Student: The target is a four helix bundle protein from Dyadobacter: MRLEDLQIYQMAMKLGEDVWQIISEWSYWDKEAFGKQLIRAADSIAANLAEGFGRYHLKDSLNFCYYSRGSLKETISWLTKACNRNLLSKEKFEELTQLCNTLSIKLNNYIKTLRVPNFTVNK

The starting nanobody, numbered sequentially, is: EVQLVESGGGLVQAGESLRLSCAASGSTGSIRAMGWYRQPPGKQREGVAAINSFGYTFYAESVKGRFAISKANAKNTVYLQMNSLRPEDTAVYYCKVWDEDDDYWGQGTQVTVSS

Computed backbone of the complex, before any changes:
């Protein structure tokens, strides 16, 4: 399996592009003070998945998945602030957070695939 | 929805080897991992080895260096190569599949190691 075939990577890349398109319409001040942080968080979701993909040690792969999940939470936080500051419509905010929620579910399933849950003595 | 067929058990002498196999069929597209548990006489079932869909392997400490797990992806088949067998390895060995929705167990195959 190649990185580019991974659904969560494709979704994370799309989220980053959607965020990029949104911030491209913002004023210079809003881009400098706010947009740079938002796009960095959004792009880090895919970047962390890519860095963890193909790591030899499972622990390393899992750590980058956790970092990606953290970046996803951070992206939601920035999107919420953008909506509260009228930089993002409520309708667009709900659309993007729905994408983030779906991605969160699929990322958790990917993490489960990397680990063997409950590989301990069973009764 | 997932059916498991185990084979390769039997009676061997201490120090010999056996290879177990487990083939999965049915709705296999969401299998996350495959592996082996064993139940020694009078004891609880315990984990032995597992391999996930990315090829990461997991072993119980008691079998590290002696047992090797591998997978034939095209056939949804997992193998357990058991080398340097000891009487303490005597158990019913169960194949296990970790699926996205549920877990599945094989019927078990007896491995008996005589001294």
């Amino acid at each position: 399996m190649r990185l580019e075939d991974l659904q969560i990577y494709q979704m994370a890349m799309k989220l980053g592009e959607d965020v990029w398109q949104i911030i491209s319409e913002w004023s210079y001040w809003d881009k400098e003070a706010f947009g740079k942080q938002l796009i960095r968080a959004a792009d880090s979701i895919a970047a962390n998945l890519a860095e963890g993909f193909g790591r030899y040690h499972l622990k390393d792969s899992l750590n980058f998945c956790y970092y990606s999940r953290g970046s996803l939470k951070e992206t939601i936080s920035w999107l919420t602030k953008a909506c509260n500051r009228n930089l993002l419509s409520k309708e667009k905010f709900e659309e993007l957070t729905q994408l983030c929620n779906t991605l969160s579910i699929k990322l958790n399933n990917y993490i489960k695939t990397l680990r063997v849950p409950n590989f301990t003595v069973n009764k | 929805e997932v059916q498991l067929v185990e084979s390769g058990g039997g009676l061997v002498q201490a120090g010999e080897s056996l290879r177990l196999s487990c083939a999965a069929s049915g709705s296999t597209g969401s299998i996350r991992a495959m592996g082996w548990y064993r139940q020694p006489p009078g004891k609880q079932r315990e984990g032995v080895a597992a391999i996930n869909s990315f090829g990461y392997t997991f072993y119980a400490e008691s079998v590290k260096g002696r047992f090797a797990i591998s997978k034939a992806n095209a056939k949804n088949t997992v193998y357990l190569q058991m080398n340097s067998l000891r009487p303490e390895d005597t158990a019913v060995y169960y194949c296990k599949v970790w699926d996205e929705d549920d877990d599945y167990w094989g019927q078990g195959t007896q491995v008996t190691v005589s001294s």

Tutor: All structures and outcomes here come from a prediction model, so real binding may differ.

Student: The first round changes binder Arg32 to Tyr in CDR1. The starting design has no reliable placement, so Arg32 has no known partners. What happens?

Tutor: Computed binding goes up, making this the incumbent, the design that further mutations build on. Tyr32 rests against target Leu6, Asn109, Tyr110 and Thr113 and hydrogen-bonds to the target's Lys106 backbone. A broad ring probably suits this partly nonpolar patch better than a flexible, charged chain.

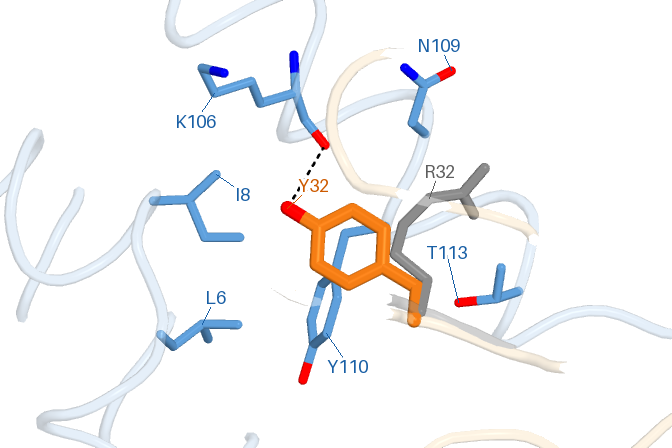
Arg32 (gray, overlaid on the new pose) to Tyr (orange), with target residues including Leu6, Lys106 and Tyr110 in blue. Each close-up shows one of several predicted models, with close polar atoms joined by dashes; a bond that most other predictions lack is treated as absent in the text.

Student: What about Tyr32 to Ile, at that same patch?

Tutor: It is predicted to bind far more weakly and cannot be placed reliably. A short, branched side chain apparently cannot replace the ring, so Tyr32 stays.

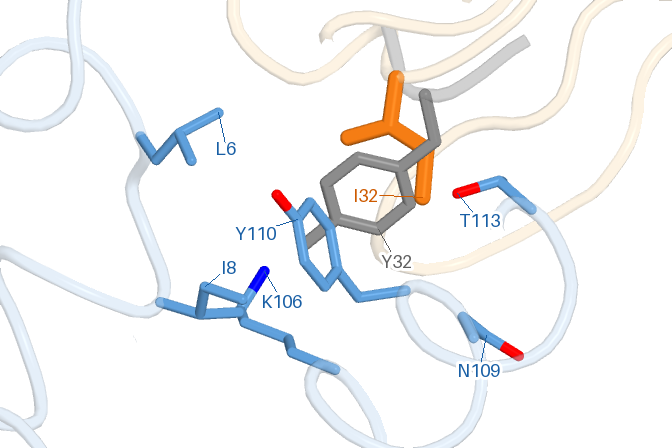
Tyr32 to Ile, near target Asn109, Tyr110 and Thr113.

Student: Next come Tyr56 to Gln and Asp99 to Ile. Binder Tyr56, in CDR2, lies against target Leu58 and hydrogen-bonds to the backbone of target Tyr56 and Leu58. Asp99, in CDR3, grazes target Asn109.

Tutor: Computed binding drops sharply, with no dependable pose, and the incumbent stands. Tyr56 had more contact to lose, but either mutation could be responsible.

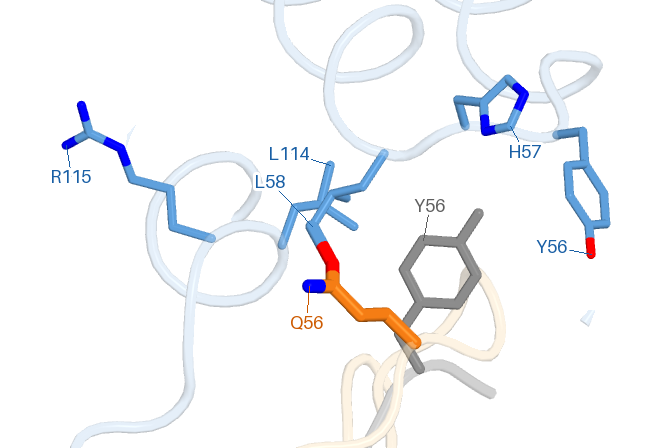
Binder Tyr56 to Gln, near target Tyr56, His57 and Leu58.

Student: And Phe54 to Leu with Gly55 to Asn? Phe54 touches target Phe53, Tyr110 and Leu114, while Gly55 has no lasting partner.

Tutor: The pair is predicted to bind far more tightly and becomes the incumbent. Leu54 still meets target Phe53 and Leu114, and Asn55 has no regular contact. Leucine may fit better, or asparagine may shape the loop; the contacts don't explain the gain.

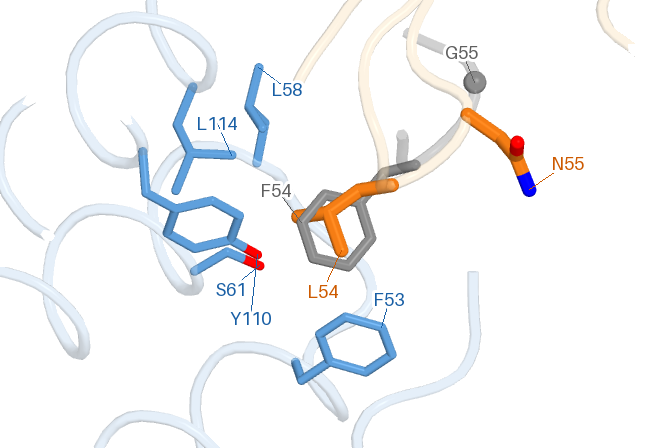
Phe54 to Leu and Gly55 to Asn, near target Phe53, Tyr110 and Leu114.

Student: Asn52 hydrogen-bonds to the backbone of target Thr113. How does Asn52 to Gln fare?

Tutor: Computed binding goes down steeply and the pose becomes uncertain, so Asn52 remains. In this setting, the longer side chain may misplace its amide.

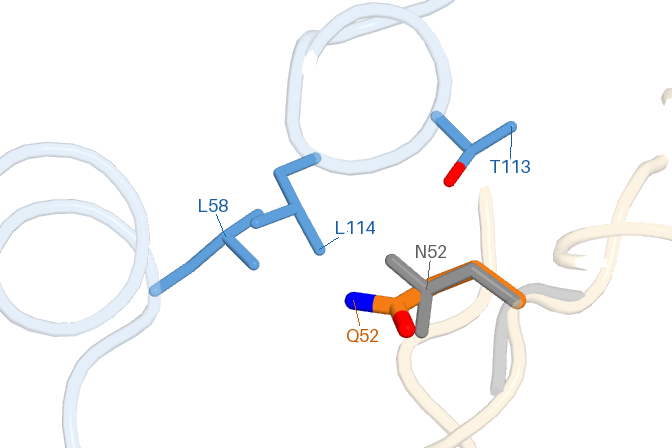
Asn52 to Gln, overlaid on the earlier pose, near target Thr113 and Leu114.

Student: Now Asn52 to Gln comes with Ser30 to Ile, Ser53 to Ile and Asp102 to Val. Ser30 hydrogen-bonds to the backbone of target Asp5 and Gln7, Ser53 touches target Met1, and Asp102 has no steady partner.

Tutor: Computed binding goes up, and all four enter the incumbent. Gln52 hydrogen-bonds to target Thr113 and lies against it and Leu114. Ile53 keeps target Met1, Ile30 brushes the target's N-terminal stretch, and Val102 stays uninvolved. Binder Tyr56 gains target Ser61, Leu114 and the Arg55 backbone, while Tyr32 loses target Leu6 and the Lys106 bond. Glutamine's effect at 52 seems to depend on the accompanying mutations.

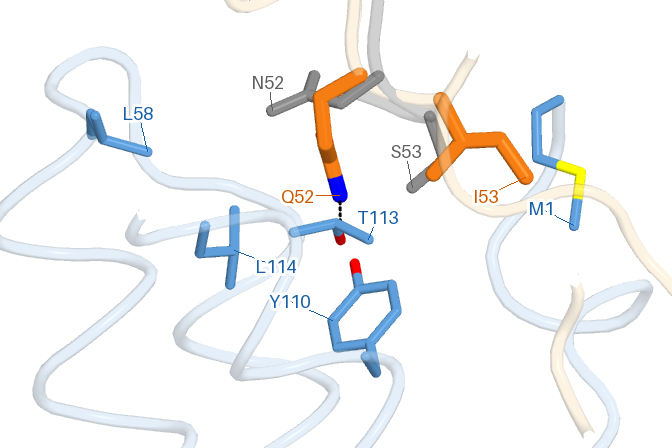
Asn52 to Gln and Ser53 to Ile, near target Met1, Thr113 and Leu114.

Student: What of Tyr32 to Trp, Tyr56 to His, Phe58 to Tyr and Asp103 to Lys? Besides the tyrosines' contacts, Phe58 touches target Leu58 and Val116, and Asp103 forms a salt bridge with target Lys112.

Tutor: Predicted binding is much weaker, so none is kept. The binder shifts. Trp32 still covers its patch, but His56 retains only target Leu58, and Tyr58 trades that residue for target Phe119. Lys103 loses the salt bridge, as expected of like charges. Several losses could contribute.

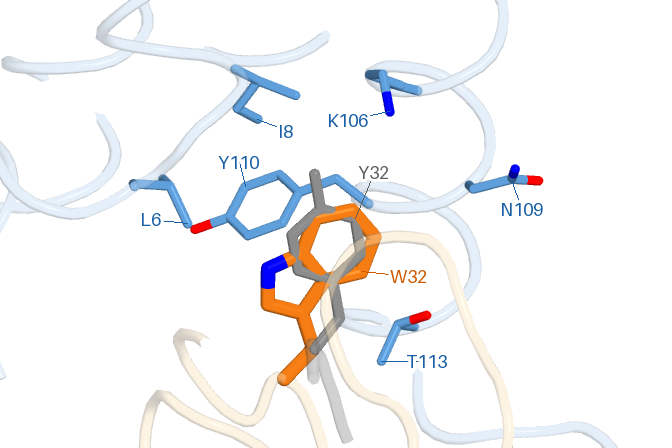
Tyr32 to Trp, near target Leu6, Asn109, Tyr110 and Thr113.

Student: How about Tyr32 to Phe with Tyr56 to His? Tyr32 sits on target Asn109, Tyr110 and Thr113; Tyr56 reaches target Arg55, His57, Leu58, Ser61 and Leu114.

Tutor: Computed binding falls a long way, and both tyrosines stay. Phe32 preserves the packing, whereas His56 again holds only target Leu58. That points toward histidine's shorter reach, though the missing hydroxyl at 32 could also matter.

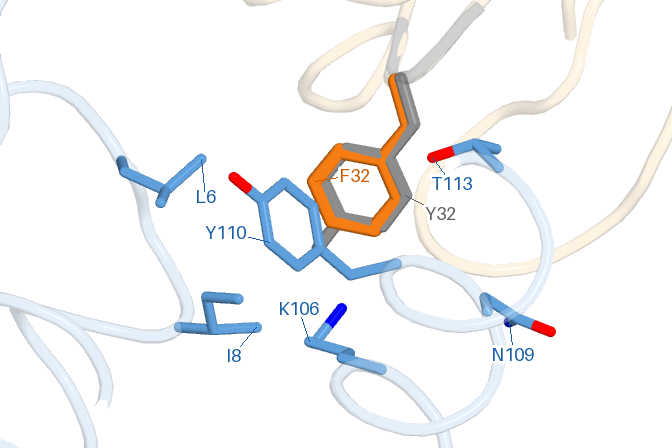
Tyr32 to Phe, near target Asn109, Tyr110 and Thr113.

Student: Then Ile30 to Pro, Ala50 to Thr, Tyr59 to Phe and Asp101 to Ile? Ile30 skims the target's N-terminus, Ala50 touches target Phe119, and Tyr59 has no consistent contact. Asp101 makes a salt bridge with target Lys106 and a backbone hydrogen bond to target Asn109.

Tutor: This variant is predicted to bind much more weakly and is dropped. Pro30 touches target Gln7, Thr50 keeps target Phe119, and Phe59 grazes it. Ile101 preserves the backbone bond but can only pack against target Lys106. Losing that polar pairing is one plausible cause.

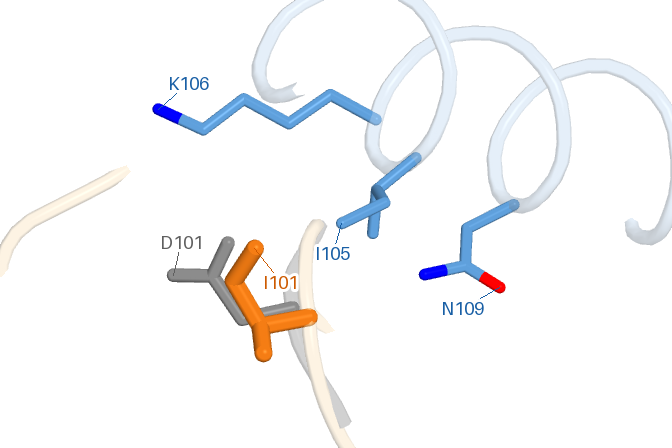
Asp101 to Ile, near target Lys106 and Asn109.

Student: What do Ile30 to Gln and Glu100 to Gln do? Ile30 only brushes the target; Glu100 has a salt bridge to target Lys106 and a backbone bond to target Asn109.

Tutor: They are predicted to bind more tightly together, giving a new incumbent. Gln30 packs against target Leu6 and Gln7 and hydrogen-bonds to the backbone of target Asp5 and Gln7. Gln100 exchanges its salt bridge for a hydrogen bond to target Gln7, still touching Lys106 and Asn109. Amides can both donate and accept hydrogen bonds, which probably suits this stretch.

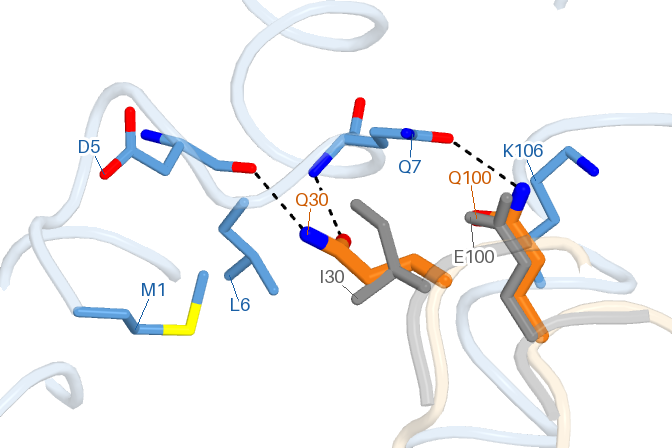
Ile30 to Gln and Glu100 to Gln, near target Asp5, Gln7 and Lys106.

Student: Consider Tyr32 to Lys, Tyr56 to Asn, Asp99 to Phe and Asp103 to Ser. The tyrosines hold their patches, Asp99 grazes target Asn109, and Asp103 pairs with target Lys112.

Tutor: Computed binding plunges, no trustworthy pose emerges, and the incumbent holds. Removing both rings and a salt bridge probably sacrifices too much.

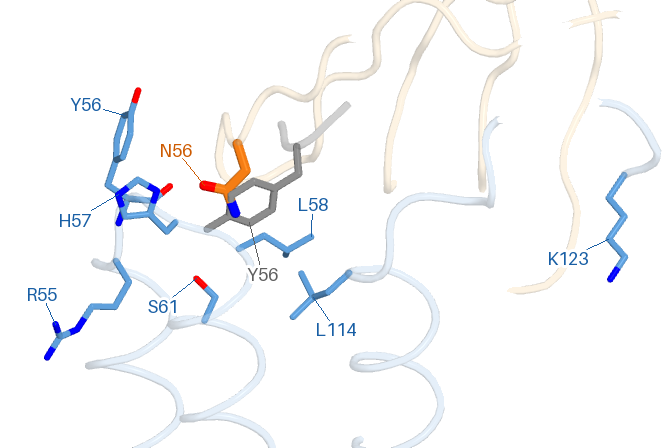
Tyr56 to Asn, near target Arg55, Leu58 and Leu114.

Student: And Ala50 to Glu, beside target Phe119, with Asp101 to Gly, beside target Lys106 and Asn109?

Tutor: Far weaker binding is predicted, so both are discarded. Glu50 lies against target Pro117 and Phe119, a nonpolar setting that may disfavor charge. Gly101 loses the salt bridge and backbone bond, and Gln52's contacts rearrange. Either mutation could be costly.

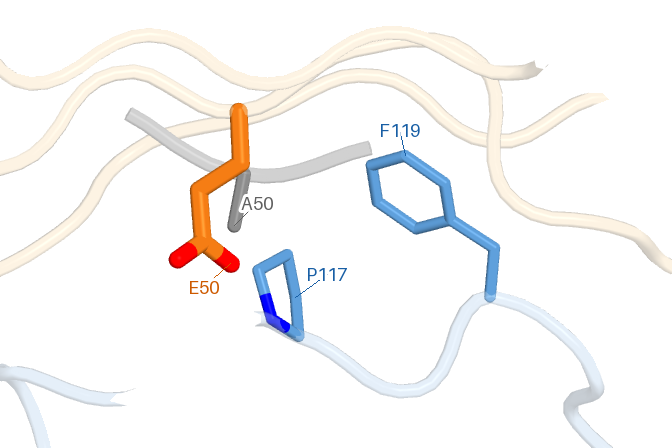
Ala50 to Glu, near target Pro117 and Phe119.

Student: What about Ala33 to Ser and Gln100 to Glu? Ala33 touches target Thr113, and Gln100 hydrogen-bonds to target Gln7.

Tutor: Computed binding is essentially unchanged, and the incumbent stays. Ser33 keeps its contact, while Glu100 swaps that bond for the salt bridge to target Lys106. The two arrangements may be comparable, hinting that Gln30 mattered more in the earlier gain.

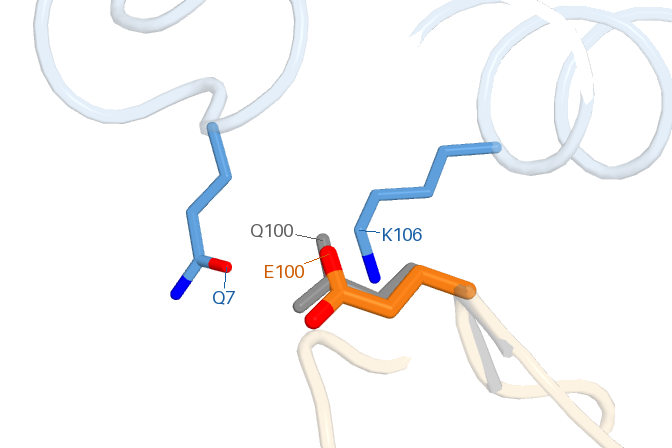
Gln100 to Glu, near target Gln7 and Lys106.

Student: Next are Tyr59 to Ser and Asp101 to Glu. In the incumbent, Tyr59 touches target Asn122 and bonds backbone to backbone with target Thr120; Asp101 pairs with target Lys106.

Tutor: Computed binding goes down, so neither is adopted. Ser59 keeps the backbone bond and hydrogen-bonds to target Asn122, and Glu101 keeps the salt bridge. The contacts offer no clear explanation.

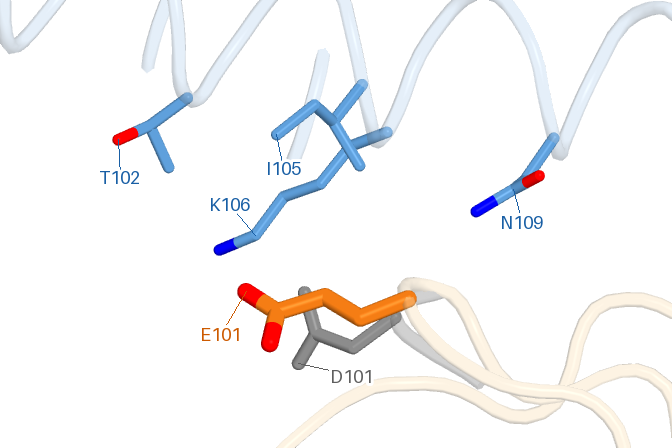
Asp101 to Glu, near target Lys106 and Asn109.

Student: What if Asp101 to Asn, alone, removes the charge facing target Lys106?

Tutor: Predicted binding holds level, and Asp101 remains. Asn101 hydrogen-bonds to target Lys106 and keeps the backbone bond to target Asn109. A short polar side chain may matter more here than charge.

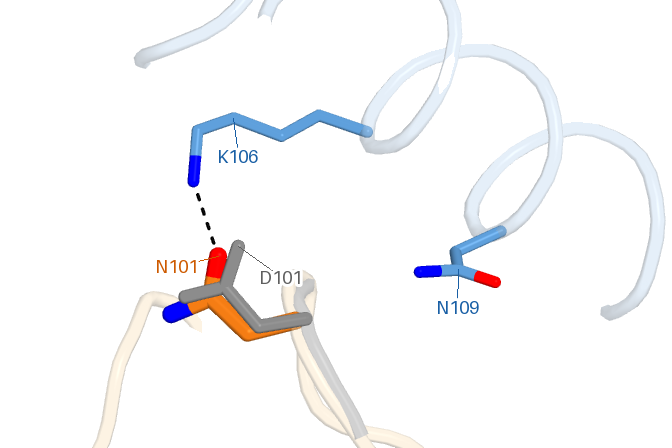
Asp101 to Asn, near target Lys106 and Asn109.

Student: How do Gln30 to Val, Tyr32 to Leu, Gln52 to Asn and Gln100 to Glu fare? Gln30 and Gln100 bond to target Gln7, while Tyr32 and Gln52 both meet target Thr113.

Tutor: The prediction is much weaker binding, leaving the incumbent in place. Val30 loses its hydrogen bonds, Leu32 loses target Asn109, and Asn52 leaves target Thr113 while bonding to the Leu114 backbone. Glu100 bonds to the target's Gln7 backbone, and binder Tyr56 loses some packing. The damage may be cumulative.

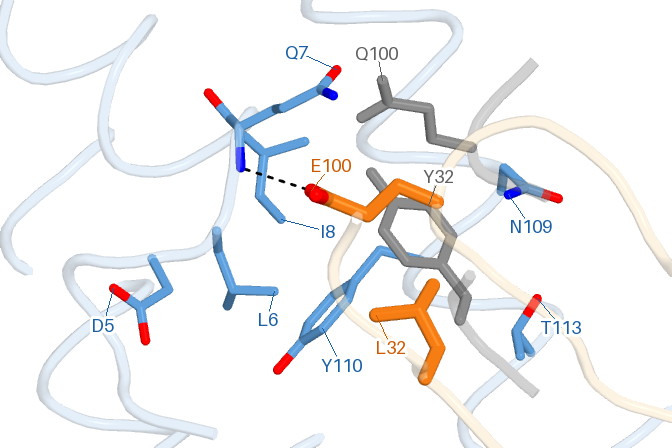
Gln100 to Glu and Tyr32 to Leu, near target Gln7, Tyr110 and Thr113.

Student: And Tyr59 to Asp, next to target Thr120 and Asn122?

Tutor: Computed binding hardly moves, so Tyr59 stays. Asp59 retains the backbone bond to target Thr120 and hydrogen-bonds to target Asn122. The ring seems dispensable, perhaps because the backbone does the work.

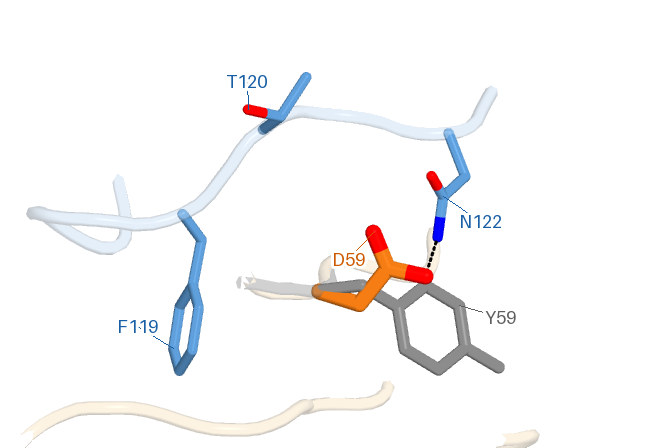
Tyr59 to Asp, near target Thr120 and Asn122.

Student: What about Ile53 to Lys, Asn55 to Ser, Tyr56 to Asn and Gln100 to Leu? Ile53 touches target Met1, Asn55 has no steady partner, Tyr56 lies around target Leu58, and Gln100 bonds to target Gln7.

Tutor: Computed binding goes down heavily, without a credible pose, and the variant is set aside. Every replacement of binder Tyr56 accompanies a large predicted loss, though never as a lone mutation.

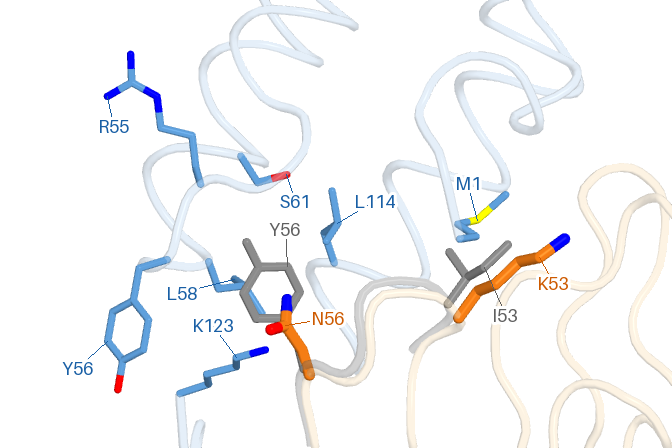
Tyr56 to Asn and Ile53 to Lys, overlaid on the earlier pose, near target Met1, Arg55 and Leu58.

Student: Which design comes out best?

Tutor: The incumbent from round ten, which has a confidently modelled interface and is predicted to bind far more tightly than the start: EVQLVESGGGLVQAGESLRLSCAASGSTGQIYAMGWYRQPPGKQREGVAAIQILNYTFYAESVKGRFAISKANAKNTVYLQMNSLRPEDTAVYYCKVWDQDVDYWGQGTQVTVSS

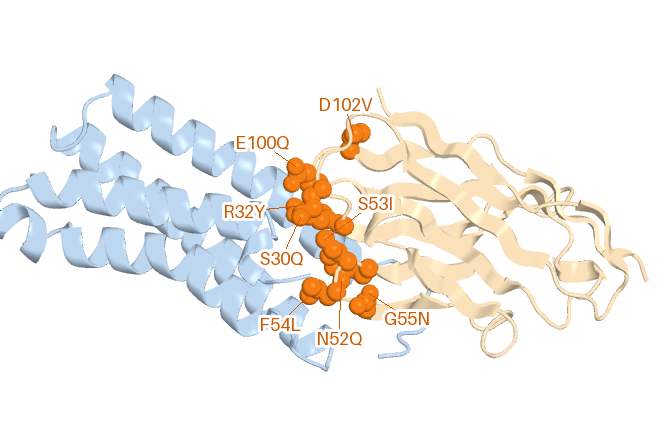
The final complex, with the target pale blue, the binder pale orange and side chains that differ from the start as orange spheres.

Student: So what does this target want from a binder?

Tutor: The predictions favor tyrosine at binder 32, against target Asn109, Tyr110 and Thr113, and at binder 56, around target Leu58 and Leu114. They favor Leu54 by target Phe53, paired with Asn55, and a small Ala50 by target Phe119, which Phe58 also touches. Ile53 covers target Met1, and Gln52 suits target Thr113 only alongside its companion mutations.

Polar side chains complete the modelled interface: Gln30 for the target backbone at Asp5 and Gln7, Gln or Glu at 100 and Asp or Asn at 101 near target Lys106, and Asp103 opposite target Lys112. Binder 57 and 59 make backbone bonds to the target's tail, and 59 tolerates Tyr or Asp.

The predictions argue against replacing either tyrosine at 32 or 56 and, on evidence from combined mutations only, against charge at 50, loss of polarity at 101 and a positive residue at 103.